# Reshaping a minibinder against a putative zinc ribbon protein

A phenylalanine sits beside a glutamate on one helix of the target, a putative zinc ribbon domain-containing protein from Eubacteriales. Around its ring lies a mixed surface of methionines, cysteines and charged side chains.

Target sequence: MDMMEMKDMKICQSCGMPMKEDQFGTNADGSKNDTYCCYCYKDGEFAQNCTMEEMADFCAPFEVEGGRSKTVEEAKEGLMTYFSTLLRWKEK

Starting minibinder, 94 residues: NPINWIKMYINRLAYDLFLAALNPGSEESRRRIERLMRALVRRLRALAKRVSSRRARRKLKRIIRRLKELIRDKDYSQEAIFEVVEEIYEVLRQ

The two are predicted to dock like this:
């Protein structure tokens, strides 16, 4: 187990996912981007053109499944608050 | 792209499982660990249906079997969980 990698993981500023270096996104010039993960950000562009609310709607059922929330409504409320602190979504 | 969304959620669940295993002593922590492992089984199965790589699919099935064994045996030890979390991160890299 590489505990040092797990303790130093960056958090994707679009979806909230923790990322290891091999999960970083890519800039337009092909270099690694350590702000957004490779599932959200490729070649300098976001892979999903969605609103913060749409992202929260997609993730909410998974929060219930994972046990962080009891209901989808509770999960969405928590996700909207959390996502609003992330760089992609803040200052809207 | 449903594969990317499934991978994103698997990664989040695996990280949550890692964090839960750092302090495994309470009944609440053990219940959370089991819930996370059951969620991972469901999402890893969904990924296994969608990957084209035979090698990746075999790794996913092996991880699923391991998680089910831990749940059955109530083995929530830090060592066992850290090992399976590392395997999950490896398979997400393809």
């Amino acid at each position: 187990m590489d505990m040092m990698e797990m303790k130093d993981m960056k958090i994707c500023q679009s979806c909230g996912m923790p990322m290891k270096e091999d999960q970083f996104g890519t800039n337009a010039d092909g270099s690694k981007n350590d702000t957004y993960c490779c599932y959200c950000y490729k070649d300098g562009e976001f892979a999903q053109n969605c609103t913060m609310e749409e992202m929260a709607d997609f993730c909410a059922p998974f929060e219930v499944e994972g046990g962080r929330s009891k209901t989808v409504e509770e999960a969405k409320e928590g996700l909207m608050t959390y996502f609003s602190t992330l760089l992609r979504w803040k200052e809207k | 792209n449903p594969i990317n969304w499934i991978k994103m959620y698997i990664n989040r669940l695996a990280y949550d499982l890692f964090l839960a295993a750092l302090n495994p002593g309470s009944e609440e922590s053990r219940r959370r660990i089991e819930r996370l492992m059951r969620a991972l089984v469901r999402r890893l199965r969904a990924l296994a249906k969608r990957v084209s790589s035979r090698r990746a699919r075999r790794k996913l099935k092996r991880i699923i079997r391991r998680l089910k064994e831990l749940i059955r045996d109530k083995d929530y030890s830090q060592e066992a969980i850290f090992e399976v979390v590392e395997e999950i991160y490896e398979v997400l890299r393809q």

All structures and outcomes described here are computed predictions, and none is an experimental measurement. Each round mutates the template, the best binder design so far, and is judged against it.

## Round 1: Y9G

Y9G, in binder helix 1, scores far above the starting design and becomes the template. The start cannot be placed reliably on the target, so there are no old contacts to compare. G9 only grazes target F58 and F62. Since glycine has no side chain, a likely inference is that removing tyrosine's bulk lets the helix approach these rings.

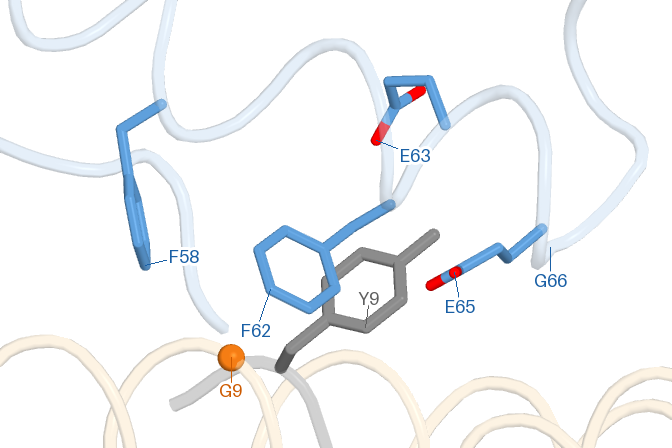
Y9G near target F58 and F62, with the old side chain gray, the new residue orange and target residues blue. Here and below, any dashes link polar atoms that lie close in one sampled model; the text goes by what most predictions agree on, which may be fewer bonds.

## Round 2: F18Y

Adding a hydroxyl with F18Y, in helix 1, scores level with the template, which stays. F18 rests against target M6, whereas Y18 rests against target M3. Exchanging one methionine for another appears to be an even trade.

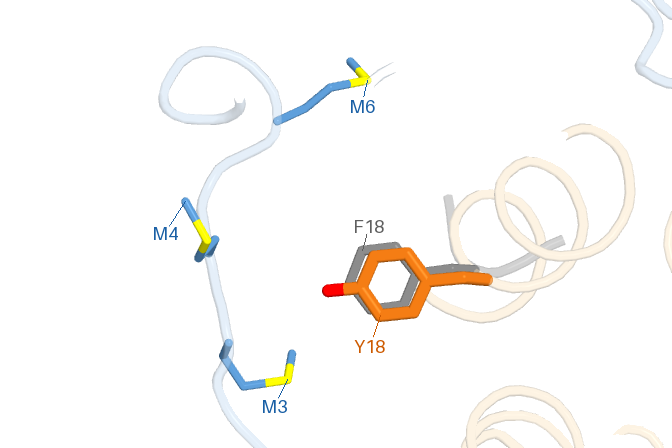
F18Y with target M3, M4 and M6.

## Round 3: R12Y

R12Y, also in helix 1, ties with the template and is set aside. R12 hydrogen-bonds to the target's C15 backbone, lies against its C59 and F62, and forms a salt bridge with its E63, though close to positive target R68. Tyrosine keeps the contacts with target C59 and F62, adds M17 and hydrogen-bonds to E63. Amid other small shifts, the new packing and reduced repulsion may offset the lost salt bridge.

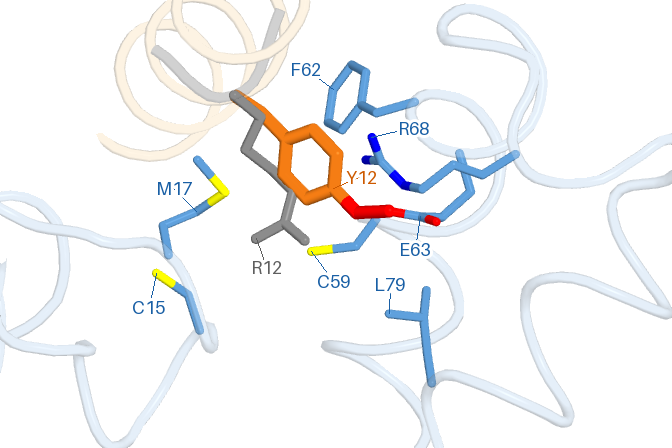
R12Y among target C15, M17, C59, F62, E63 and R68.

## Round 4: D16Y and R32Q

Together, D16Y in helix 1 and R32Q in helix 2 score above the template, and both carry forward. D16 touches target G66 and pairs with target R68. Y16 gives up that salt bridge but spreads across target E63, G66 and R68, hydrogen-bonding to E63.

Q32 preserves arginine's hydrogen bond to the target's G66 backbone while removing a positive charge near target R68. Broader packing or less repulsion could explain the gain, and this round cannot separate them.

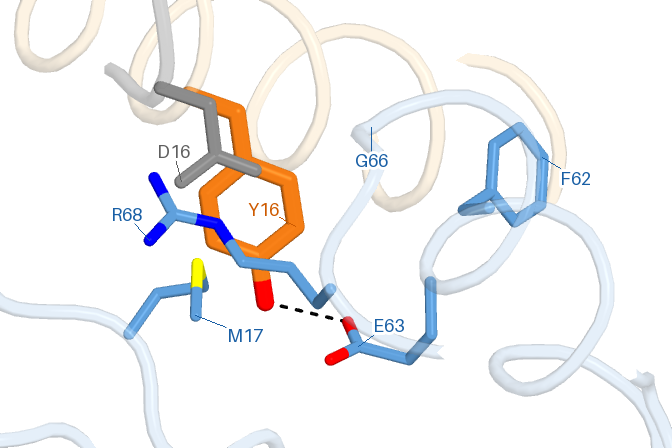
D16Y beside target E63, G66 and R68.

## Round 5: Y15L

With Y15L in helix 1, the design scores about the same, so Y15 remains. Both side chains lie against target M17 and P18, and leucine also reaches target M6. Nonpolar contact seems to matter more here than the ring or its hydroxyl.

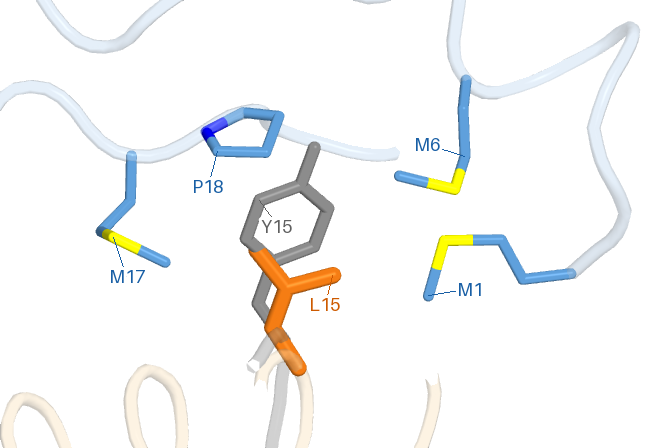
Y15L with target M6, M17 and P18.

## Round 6: L92M and R93N

The helix 4 pair L92M and R93N scores on a par with the template and is not kept. Methionine meets target Y39 just as leucine does. R93 leans on target D22, while N93 hydrogen-bonds to target D22 and Y39. Such bonds may add little when they merely replace bonds to water.

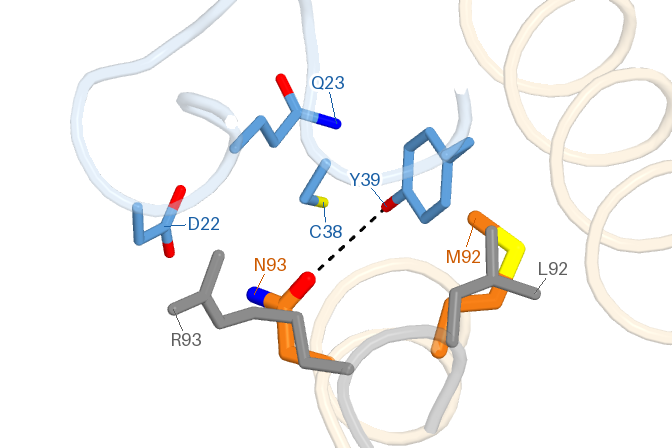
L92M and R93N near target D22 and Y39.

## Round 7: R12L and L19N

R12L and L19N, both in helix 1, score far below the template and are dropped. L12 still touches target M17 and F62, but loses arginine's links to the target's C15 backbone, C59 and E63. Binder L19 only brushes target R68, and N19 has no stable partner.

The losses at position 12 are a plausible cause. However, asparagine is a poorer helix former than leucine, so either mutation could contribute.

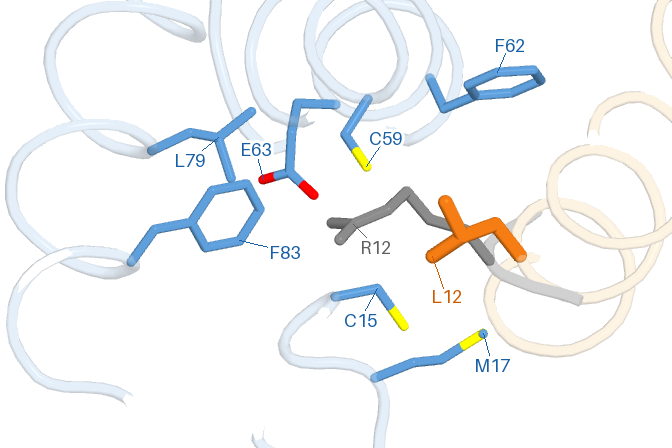
R12L among target C15, M17, C59, F62 and E63.

## Round 8: Y15L and Y16E

Combining Y15L and Y16E in helix 1 scores below the template, which keeps both tyrosines. L15 retains target P18 and trades target M17 for M6. E16 forms a salt bridge with target R68 but loses the ring's packing and its hydrogen bond to target E63. Binder R12 also slips away from target C15 and C59.

Because Y15L alone is neutral, suspicion falls on Y16E. As in round 4, the design with tyrosine at position 16 beats the one with an acid.

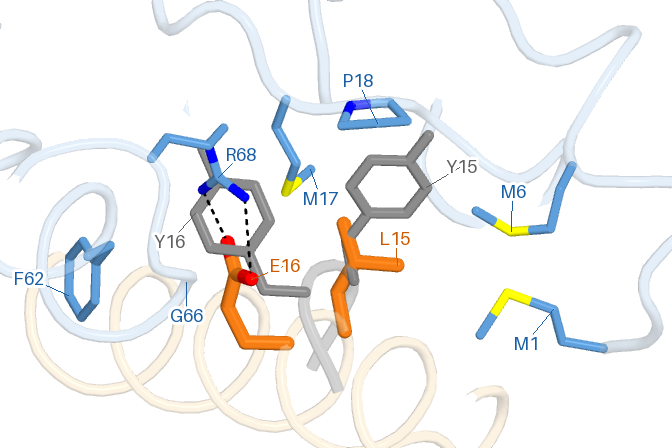
Y15L and Y16E with target M6, M17, P18, G66 and R68.

## Round 9: K7N and E86D

K7N in helix 1 and E86D in helix 4 make no clear difference, and the template stands. Either residue at position 7 touches target Y39. E86 pairs with target K20 but sits near negative target D22. The shorter D86 instead contacts target M1 and hydrogen-bonds to its backbone. An attraction and a repulsion vanish together, perhaps cancelling out.

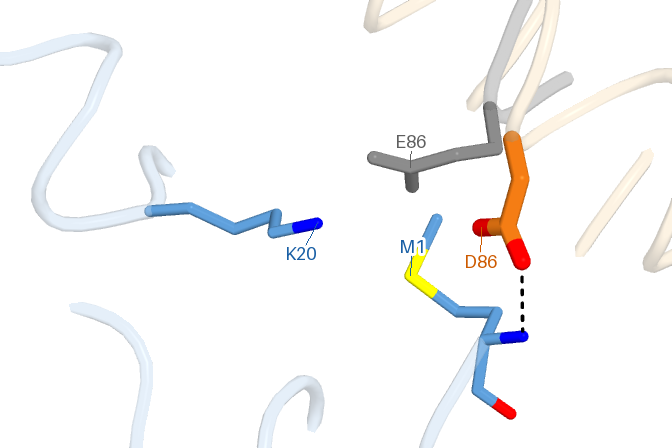
E86D with target M1 and K20.

## Round 10: N11T

The single helix 1 mutation N11T scores below the template and is discarded. Both residues touch target Y39, but only asparagine hydrogen-bonds to target Q23. That bond probably matters, although threonine's branched side chain may also fit this spot less well.

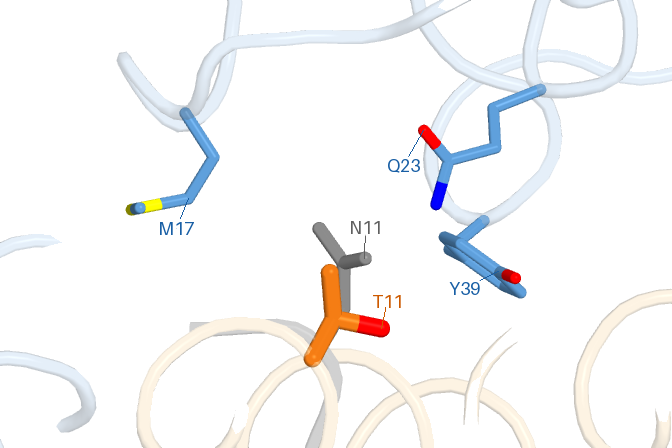
N11T near target M17, Q23 and Y39.

## Round 11: R12F and F18H

A design with R12F and F18H in helix 1 scores even with the template and does not replace it. F12 loses arginine's polar bonds but nestles among target C15, M17, F58, C59 and F62. H18 reaches target M1 and M6, whereas F18 has no consistent contact in this template.

Arginine, tyrosine and phenylalanine at position 12 all reach target C59, while leucine does not. This suggests that filling the space matters more than carrying a charge.

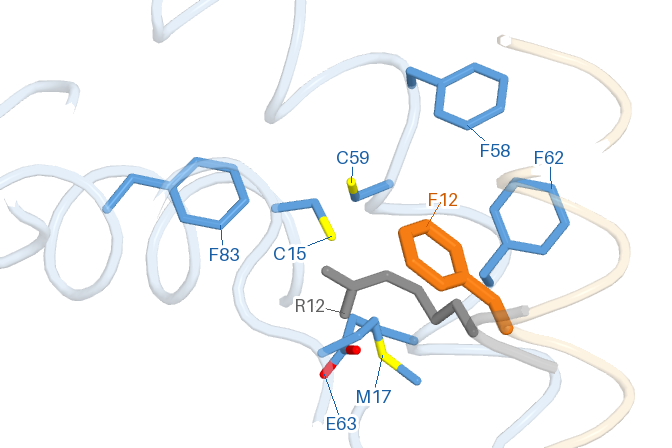
R12F among target C15, M17, F58, C59 and F62.

## Round 12: E86N

E86N, in helix 4, scores much like the template, so E86 stays. Asparagine only skims target M1, shedding both the salt bridge to target K20 and the repulsion from target D22. As in round 9, that salt bridge seems to offer little net benefit.

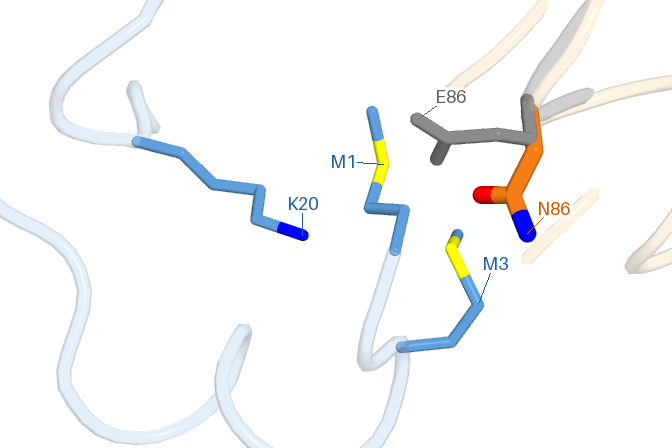
E86N with target M1, M3 and K20.

## Round 13: G9L and N11Y

G9L with N11Y, both in helix 1, scores far below the template, and neither is retained. In the template, G9 lies close to target F58 and F62, while N11 bonds to target Q23 and touches target Y39. The variant has no dependable placement from which to read contacts. Crowding at position 9 would agree with round 1, and losing asparagine would agree with round 10, but neither cause is isolated.

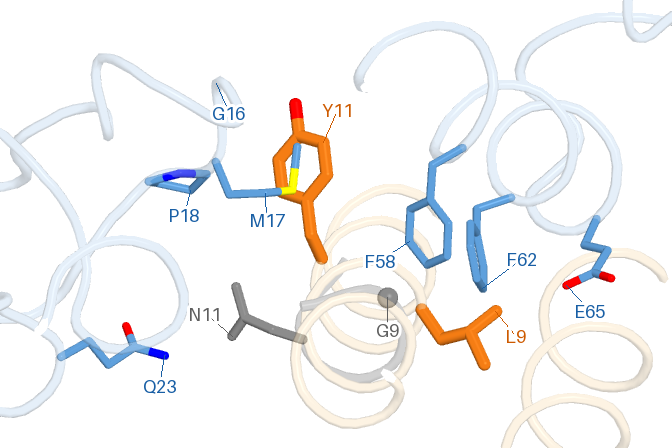
G9L and N11Y laid onto the template's pose, near target M17, Q23, F58 and F62.

## Round 14: F18M and Q32Y

F18M in helix 1 and Q32Y in helix 2 score level with the template, leaving it unchanged. M18 picks up a contact with target M1 that F18 lacks here. Y32 rests on target G67 in place of glutamine's hydrogen bond to the target's G66 backbone. Both positions appear tolerant.

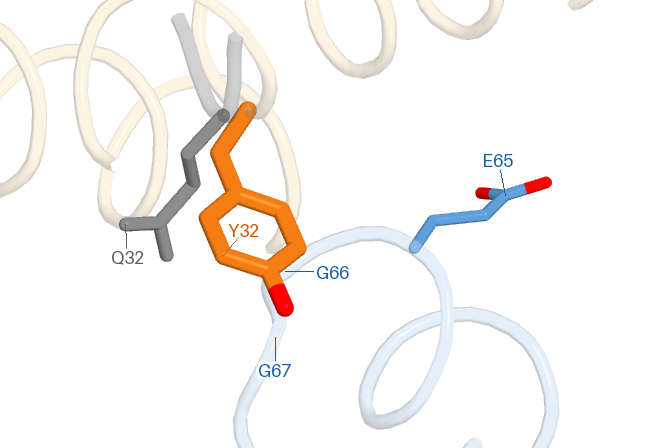
Q32Y beside target E65, G66 and G67.

## Round 15: N4S and Q32R

N4S in helix 1 and Q32R in helix 2 score above the template and are adopted. N4 touches target A47, whereas the smaller S4 hydrogen-bonds to target Q48. Position 32 returns to its original arginine, now lying against target G67 instead of bonding to the G66 backbone. Serine's new bond is a reasonable explanation, but the credit belongs to the pair.

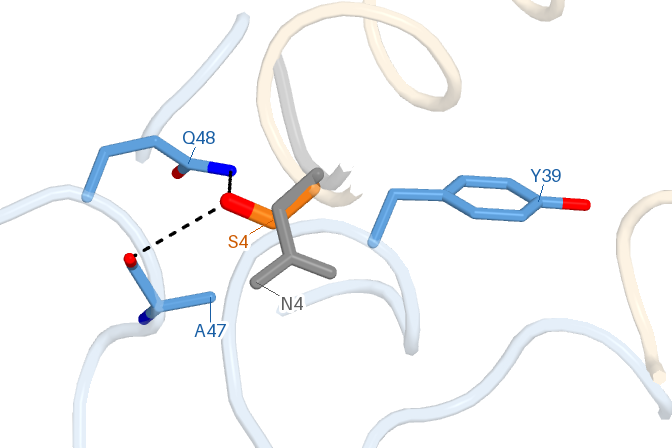
N4S near target Y39, A47 and Q48.

## Round 16: R43Q and Y89N

With R43Q in helix 2 and Y89N in helix 4, the design scores above the template and takes its place. Q43 meets target F62, as arginine does. Y89 rests on target M1, while N89 only skirts target Q23 and Y39. Binder R35 gains a contact with target E65, but these changes do not clearly explain the improvement.

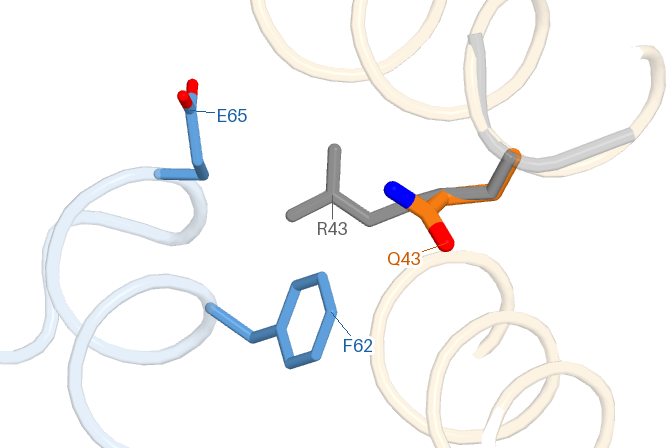
R43Q with target F62 and E65.

## Round 17: R35K and A39Y

The helix 2 mutations R35K and A39Y score about the same as the template and are left out. K35 largely gives up arginine's contact with target E65. Binder Y39 keeps alanine's contact with that glutamate and adds target F62, but binder R42 loses its salt bridge to target E65. The gains and losses appear to balance.

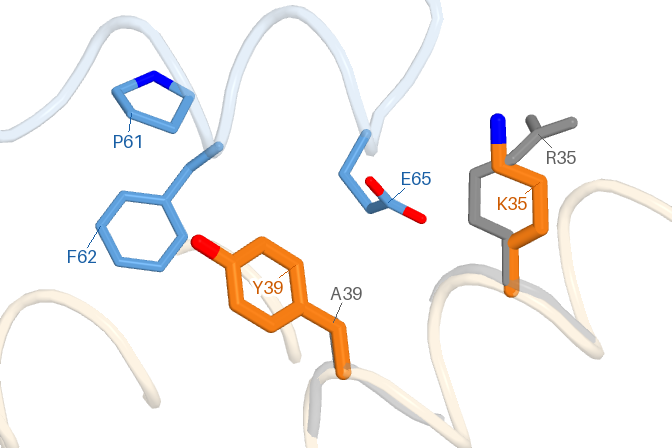
R35K and A39Y near target P61, F62 and E65.

## What this target wants from a binder

The best design comes from round 16 and scores far above the start. It carries N4S, Y9G, D16Y, R43Q and Y89N.

Final sequence: NPISWIKMGINRLAYYLFLAALNPGSEESRRRIERLMRALVRQLRALAKRVSSRRARRKLKRIIRRLKELIRDKDYSQEAIFEVVEEINEVLRQ

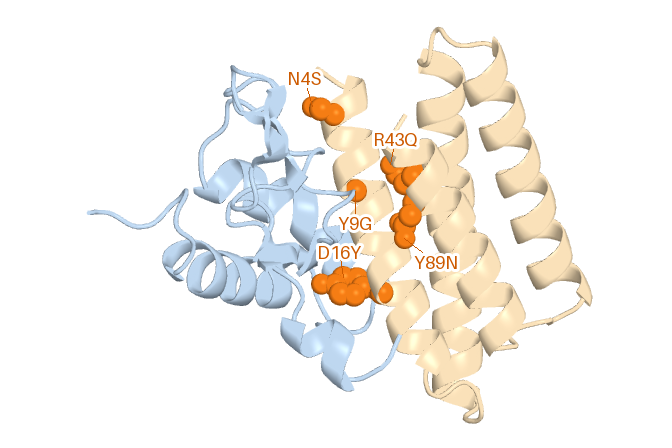
The final complex, with the target pale blue, the binder pale orange and side chains that differ from the start as orange spheres.

The predictions favor an interface carried by binder helix 1, with glycine at position 9 beside target F58 and F62. Binder W5 and M8, never varied here, cover target M55 and F58. Position 12 suits arginine or an aromatic ring that reaches target C59. Position 15 accepts tyrosine or leucine against target P18, and position 16 favors tyrosine across target E63, G66 and R68. Small polar residues complete this face, with S4 bonding to target Q48 and N11 to target Q23.

Binder helix 2 lines target F62 and E65 through G67, while L92 and R93 in helix 4 meet target Y39 and D22. Binder Q43 and N89 are favored as a pair, as are S4 and R32. Positions 18 and 86 tolerate several side chains.

The predictions argue against bulk at position 9, replacing N11, an acid at position 16, and combining L12 with N19. Extra hydrogen bonds or salt bridges do not by themselves ensure stronger predicted binding, which appears to depend most on a close fit along helix 1.